Binder design against a UspA domain-containing protein

The target is a UspA domain-containing protein from unclassified Betaproteobacteria, with this sequence: MLRILVPIDGSEHALVAVQEVIQLAAKLAQPAEVLLLNVQHPVPAKFLLLGKGTPSDKRELEAPLREAGEETLQPARDLLERAKITHACHVELGHPAETIAKFARTFHCEMIVMATRGLNAGAGLLLGSVATKVVHLAEIPVLLVR
The starting binder is a 91-residue miniprotein: QELERILERFRRANSGFDDAIADVRFESRDEPDDGRARWLLIVELENGNRLVVNFPRLTPERSPAPPHRFVVNFLEWLAGRFRRARRRRRR

The predicted pose of the binder on its target:
Amino acid sequence: MLRILVPIDGSEHALVAVQEVIQLAAKLAQPAEVLLLNVQHPVPAKFLLLGKGTPSDKRELEAPLREAGEETLQPARDLLERAKITHACHVELGHPAETIAKFARTFHCEMIVMATRGLNAGAGLLLGSVATKVVHLAEIPVLLVR
Amino acid sequence: QELERILERFRRANSGFDDAIADVRFESRDEPDDGRARWLLIVELENGNRLVVNFPRLTPERSPAPPHRFVVNFLEWLAGRFRRARRRRRR
Repeated sequence: MLRILVPIDGSEHALVAVQEVIQLAAKLAQPAEVLLLNVQHPVPAKFLLLGKGTPSDKRELEAPLREAGEETLQPARDLLERAKITHACHVELGHPAETIAKFARTFHCEMIVMATRGLNAGAGLLLGSVATKVVHLAEIPVLLVR
Repeated sequence: QELERILERFRRANSGFDDAIADVRFESRDEPDDGRARWLLIVELENGNRLVVNFPRLTPERSPAPPHRFVVNFLEWLAGRFRRARRRRRR
């Protein structure tokens, strides 16, 4: 299977990227597996100290973030389900670009497909801040969808 | 030029992409904080999408541009991911 990472931030641009992956999957020589990833910002350390710093307290503080991430992924999941494309959903806590690049490496993804942000001023490599960082951090091809 | 020959080979090998590639270029940047990548291969597609490959610093440090073997290897890897388009039939 060709493993494709698709970051989802809840924007309509992210759903355009999913639609592009669905069209791409029809052209692949082997079946696609799409990993949908939402990245939630981590809980600031000072709030962990308010919860006495136990592992149970961290899990309780992070649970709403994980639930929000799963909700954010739902429209993308629905598109892939309707297209009958093999997929899995993941929510990670961390900084977006760094987490995306690390996840791609950890899960042995072969391509990242993601939306372009901030490309309003015409052609060039002036991308949204997350996309700009991902193309510099990633060790695999990045397909930028407009 | 040699890049255009590589592009033509890619179009022939991967007819699913042969109308999709509008341009291929390289961009070089010095990363101020880690220097992880010296240059990027950028493939502009006719639909407005862009495929970007970050070549590792260890490889680009030996050349002011990506070595042609890495470009060929990437394009061949990419071509191997796609089904060959059916040949056009004429009646």
Every structure here is a computed model, and each verdict on binding comes from a predicted score of the interface, not from a measurement.

Trial 1 tests E31→D in the binder's first strand: likely a much better binder than the starting design, so D31 is carried forward. E31 has only marginal contact with the target's H136, whereas D31 packs against it. Next door, the binder's P32 gains packing on the target's K133 and H136, though D33 now sits near E98, a target residue of like charge. The acid is kept and only its length changes, so the shorter side chain probably suits this spot better.

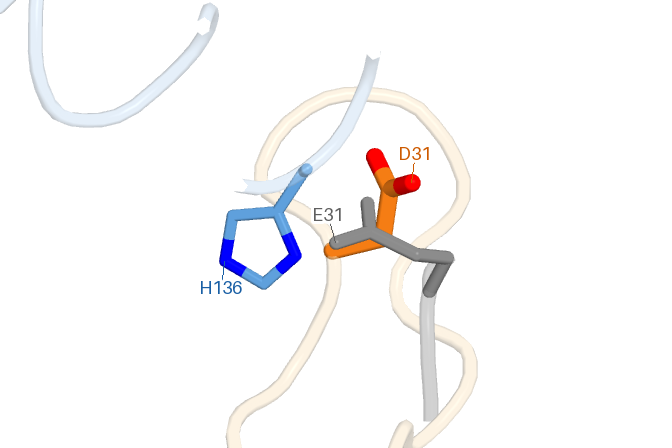
Close-up of E31→D, with the old side chain in gray, the new one in orange and the target's H136 in blue. In every panel, a dashed line is a polar contact in that particular model; a bond that most other predictions lack is treated as absent in the text.

Trial 2 puts N14→F into a binder loop. By the model's reckoning, the variant is a far weaker binder than the incumbent, which stands. Neither N14 nor F14 steadily contacts the target. Elsewhere, the binder's F17 gains packing on L24 and D18 a salt bridge with K27, but W77 loses M111 and P141, and R81 loses its backbone bond with A29. The new contacts apparently don't make up for those lost from the binder's second helix.

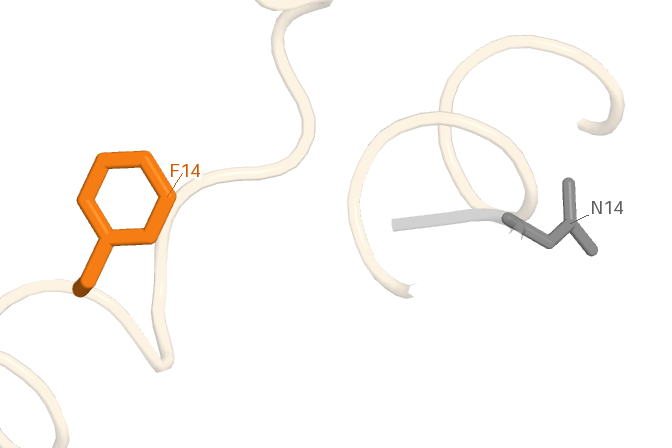
Close-up of N14→F, with the old binder laid onto the new pose and no target residue close enough to be drawn.

Trial 3 makes L51→T, in the binder's third strand. Set against the incumbent, the variant is predicted to be a much weaker binder of the target, and it is dropped. L51 packs on the target's L143; T51 only grazes P141, V142 and L143. The pose shifts, bringing the binder's R12 into a salt bridge with E110 but costing P32 its packing on K133 and F74 its packing on P141. Threonine is smaller and more polar than leucine, which probably weakens a greasy contact.

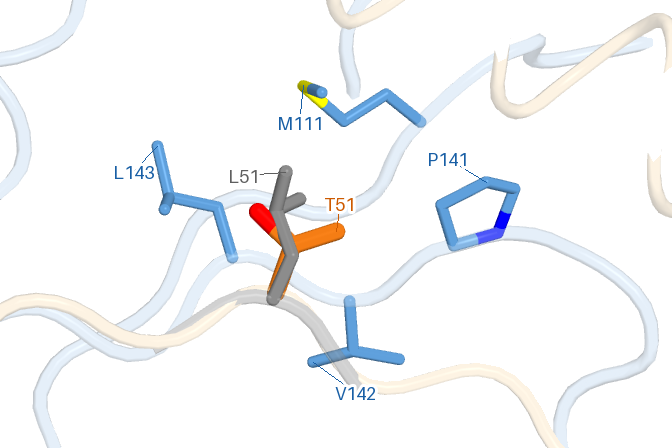
Close-up of L51→T, with the target's M111, P141, V142 and L143 drawn.

Trial 4 places G16→D in a binder loop. The edit probably makes no real difference to binding, and the incumbent is kept. Neither glycine nor aspartate steadily touches the target here, which fits the flat result.

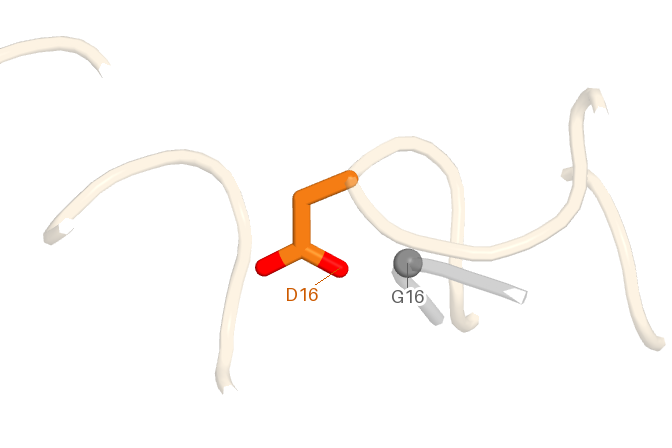
Close-up of G16→D, with the old binder laid onto the new pose and no target residue close enough to be drawn.

Trial 5 combines L51→I + P56→R. In this variant, the binder's hold on the target is predicted to be weaker, so neither edit is kept. I51 still packs on the target's L143, and R56, in a loop where P56 touched nothing, hydrogen-bonds through its side chain to the backbone of H136. Against that, the binder's P32 loses K133 and N54 loses its packing on H136. Those losses may outweigh the new bond, but the pair can't be split into separate effects.

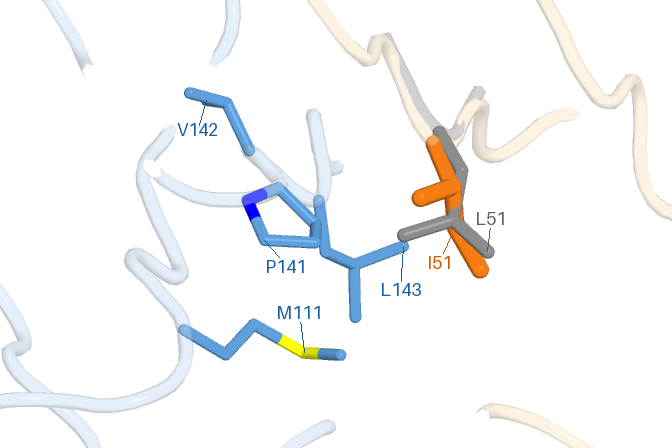
Close-up of L51→I, with the target's M111, P141, V142 and L143 drawn.

Trial 6 combines L40→Y in the binder's second strand with F55→A in a loop: likely a poorer binder than the incumbent, which stays. Y40 gains packing on the target's V135 and H136 and a hydrogen bond to H136, where L40 had only slight contact. Position 55 has no steady contact either way. Meanwhile P32 loses K133 and N54 loses its packing on H136, so the tyrosine's gains may come at its neighbors' expense.

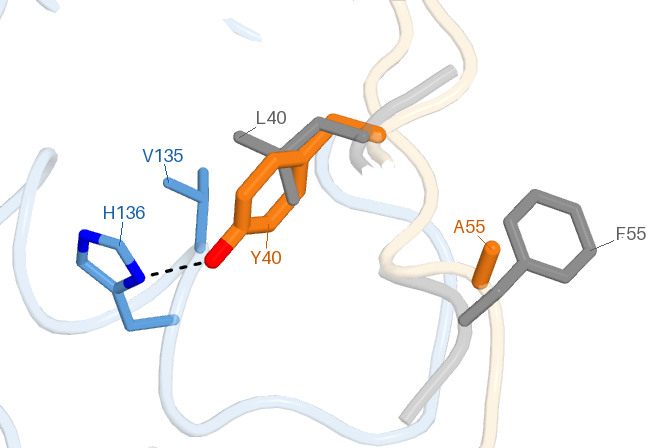
Close-up of L40→Y + F55→A, with the target's V135 and H136 drawn.

Trial 7 combines N47→Y + F82→D, both in binder loops. By the model's reckoning, the variant is a far weaker binder than the incumbent, and both edits are dropped. F82 packs on the target's L24, K27 and L28; D82 reaches none of them steadily. Y47 also loses N47's faint contact with E20, and the neighboring R81 and R83 lose backbone bonds with A29 and K27. A small charged side chain is a poor stand-in for an aromatic ring beside two leucines, though N47→Y may share the blame.

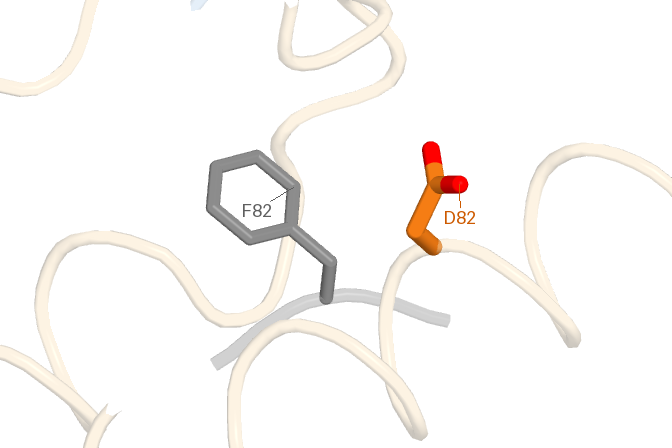
Close-up of F82→D, with the old binder laid onto the new pose and no target residue close enough to be drawn.

Trial 8 combines P32→V + F82→L. Set against the incumbent, this variant is predicted to be a much weaker binder of the target, and it goes no further. The pose shifts, and neither V32 nor L82 keeps the target contacts of the residue it replaces. D31 and N54 also lose their packing on H136, while the binder's R29 picks up contacts there. The loss of both anchoring patches probably matters, but the edits can't be separated.

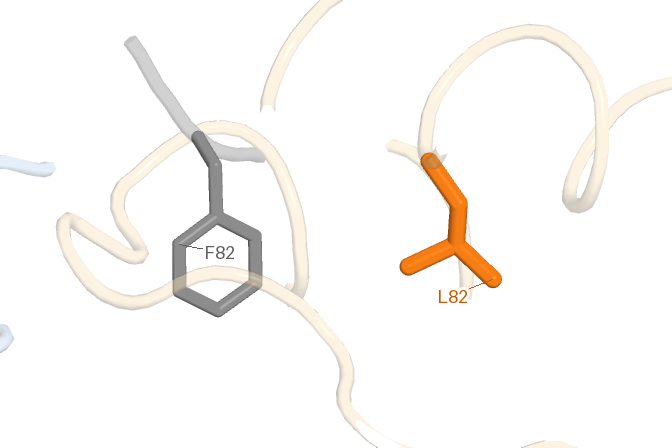
Close-up of F82→L, with the old binder laid onto the new pose and no target residue close enough to be drawn.

Trial 9 combines L51→F with F74→L in the binder's second helix. Together they probably impair binding, and the incumbent remains. F51 keeps the target's L143 and adds M111, but L74 has only slight contact with P141, on which F74 packs. One possible reason is that the ring lost at 74 counts for more than the ring gained at 51.

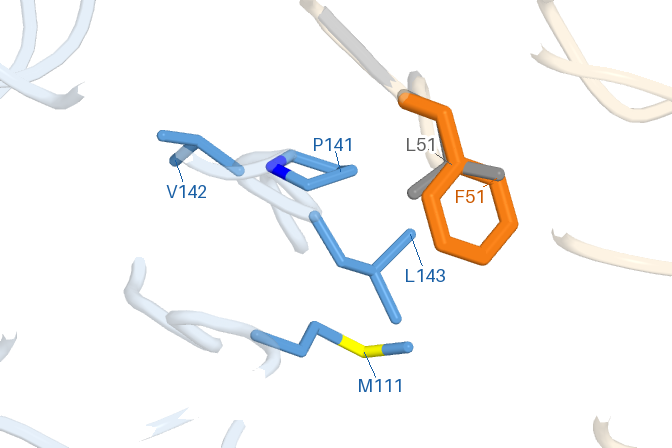
Close-up of L51→F, with the target's M111, P141, V142 and L143 drawn.

Trial 10 tests N54→S in a binder loop. In this variant, the binder's hold on the target is predicted to be much weaker, so N54 stays. The side chain of N54 hydrogen-bonds to the backbone of H136 and packs on that residue. S54 bonds instead to the backbone of V135 and loses the packing, plausibly because serine is smaller.

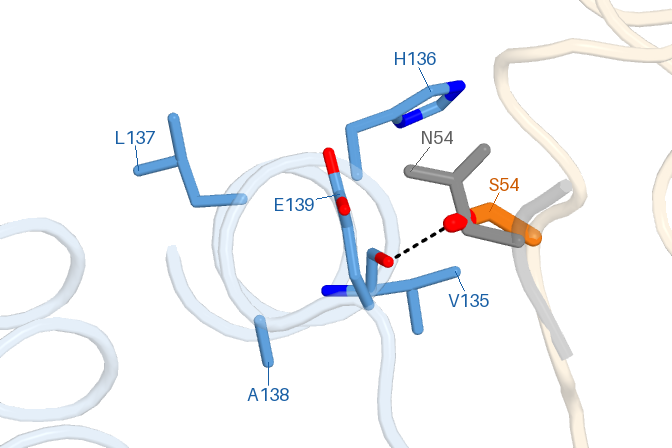
Close-up of N54→S, with the target's V135, H136, L137, A138 and E139 drawn.

Trial 11 tests N54→D at the same position: likely a far poorer binder than the incumbent, which is retained. D54 still packs on the target's H136 but bonds to its side chain, no longer to its backbone. The binder's W77 also loses M111. Aspartate is close to asparagine in size, so the added charge and the lost backbone bond are the likelier culprits.

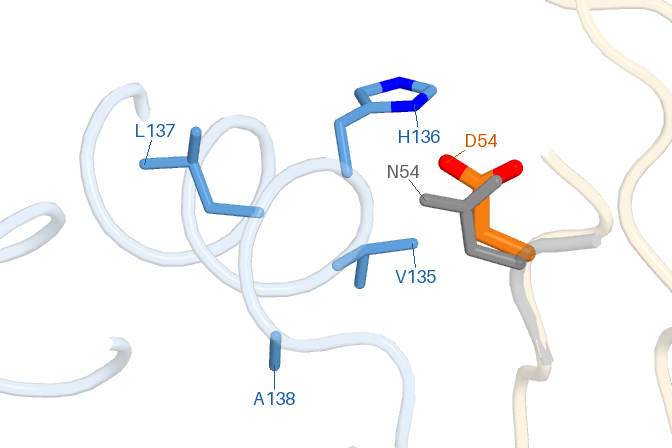
Close-up of N54→D, with the target's V135, H136, L137 and A138 drawn.

Trial 12 combines L51→P + F82→W. By the model's reckoning, the variant is a far weaker binder than the incumbent, and neither edit is kept. The model can't place this complex reliably, so contacts can't explain the result. Proline is generally awkward within a strand, which may contribute.

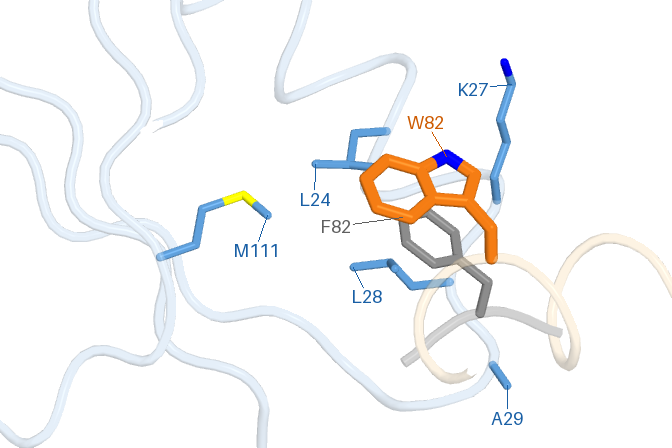
Close-up of F82→W, with the target's L24, K27, L28, A29 and M111 drawn.

Trial 13 puts F17→P into a binder loop. Set against the incumbent, the variant is predicted to be a much weaker binder of the target, and F17 is restored. Neither residue steadily touches the target, and the binder even gains packing by D19 on K27 and by L51 on P141. The contacts don't explain the drop.

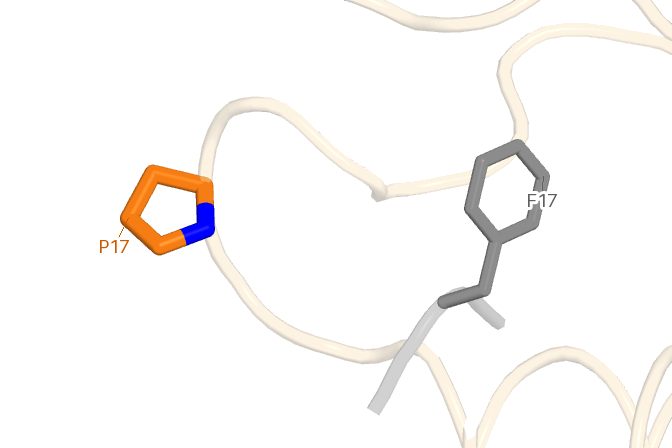
Close-up of F17→P, with the old binder laid onto the new pose and no target residue close enough to be drawn.

Trial 14 tests N49→D in the binder's third strand. The edit probably impairs binding badly, and the incumbent stands. N49 hydrogen-bonds to the target's E20; D49 keeps the packing on V145 and the bond to the backbone of R146, but sets a negative charge near E20's own. Repulsion in place of a hydrogen bond is the natural reading.

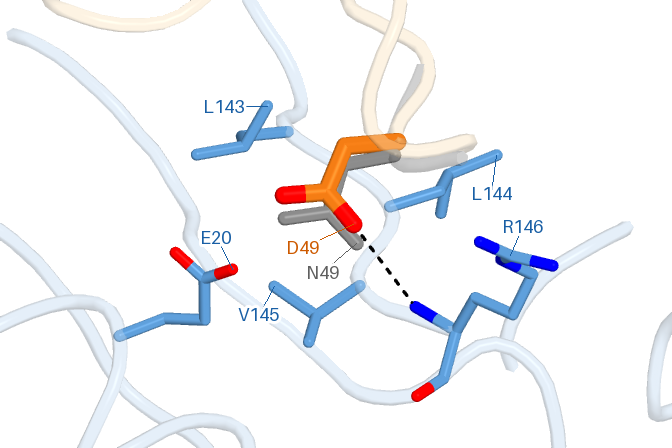
Close-up of N49→D, with the target's E20, L143, L144, V145 and R146 drawn.

Trial 15 combines N47→H + L51→N. In this variant, the binder's hold on the target is predicted to be much weaker, and both edits are discarded. Here too the modelled pose is unreliable, so no contact can be blamed. A polar amide is at least an unpromising replacement for L51, which packs on the target's L143.

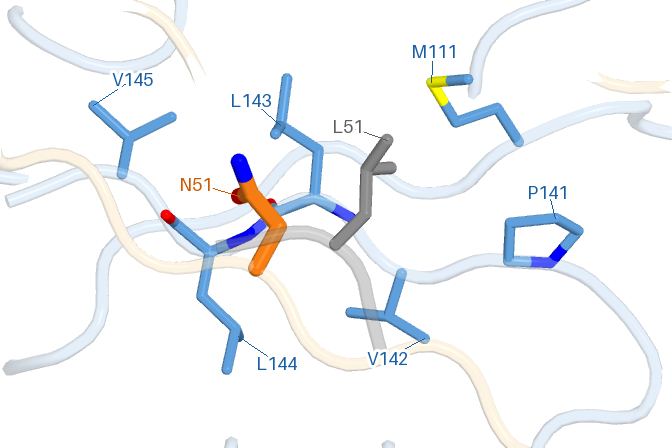
Close-up of L51→N, with the variant laid onto the earlier design's pose and the target's M111, P141, V142, L143, L144 and V145 drawn.

Trial 16 combines R81→L + F82→L, where the binder's second helix runs into a loop: likely a far poorer binder than the incumbent, which is kept. L81 still packs on the target's L2 but gives up R81's salt bridge with E110. L82 only brushes K27, losing F82's packing on L24 and L28. Lost charge pairing and lost aromatic bulk could both contribute.

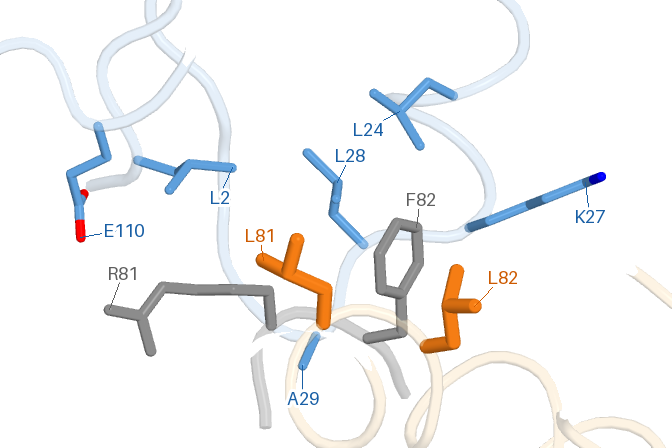
Close-up of R81→L + F82→L, with the target's L2, L24, K27, L28, A29 and E110 drawn.

Trial 17 combines P56→R with L78→Y in the binder's second helix. By the model's reckoning, the variant is a stronger binder than the incumbent and replaces it, with both edits carried forward. R56 hydrogen-bonds through its side chain to the backbone of H136 and L137 and packs on the target's E139, while Y78 packs on M111; P56 and L78 had no steady contact. N47 also gains a hydrogen bond to E20, though N54 loses its packing on H136. Two idle positions now reach the target, which probably helps, but their shares are unknown.

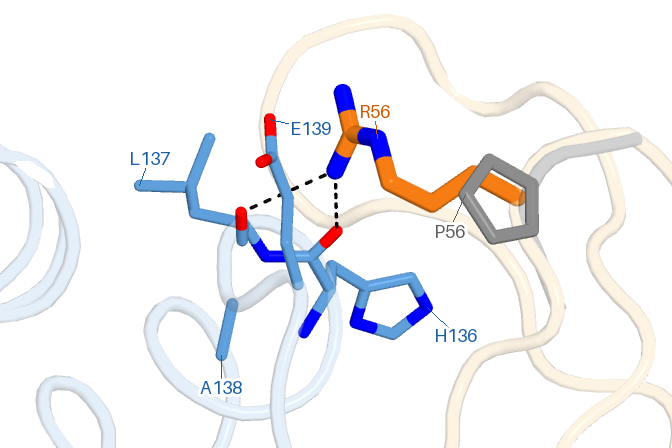
Close-up of P56→R, with the target's H136, L137, A138 and E139 drawn.

The best design is therefore the start plus E31→D, P56→R and L78→Y, predicted to bind far better than the start: QELERILERFRRANSGFDDAIADVRFESRDDPDDGRARWLLIVELENGNRLVVNFRRLTPERSPAPPHRFVVNFLEWYAGRFRRARRRRRR

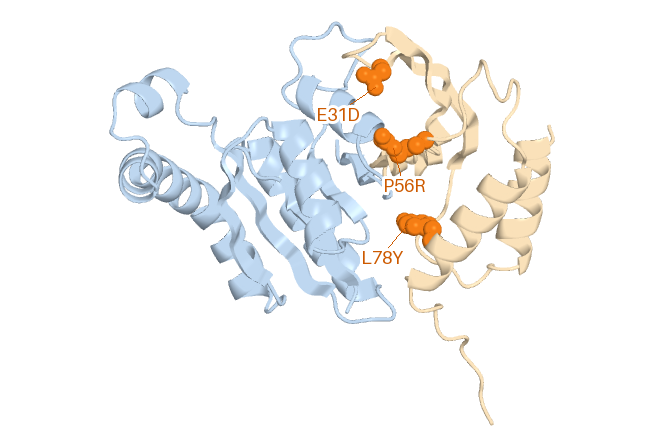
The whole final complex, with the target in pale blue, the binder in pale orange and the side chains that differ from the start as orange spheres.

Taken together, the predictions favor a binder that lays its third strand along the target's V142 to V145 and closes over both ends of that strip. At 51, a greasy side chain suits L143: threonine alone is much worse, and isoleucine and phenylalanine also fall short, though each came with a second edit. At 49, a neutral amide suits E20, and an acid should be avoided. At 54, asparagine is favored over both serine and aspartate, apparently for its bond to the backbone of H136.

Around H136, a short acid at 31 does better than a longer one. Arginine at 56 reaches the neighboring backbone, but it is part of one weaker pair and one stronger one, so its value seems to depend on its company. At the other end, F82 fills a patch formed by L24, K27 and L28; aspartate, leucine and tryptophan all fare much worse there, always alongside another edit. In the second helix, aromatic residues at 74, 77 and 78 pack around M111 and P141 in the final model, though no trial isolates any of them.

Loop positions without target contact still deserve care: G16 tolerates aspartate, yet N14→F and F17→P are each predicted to be costly.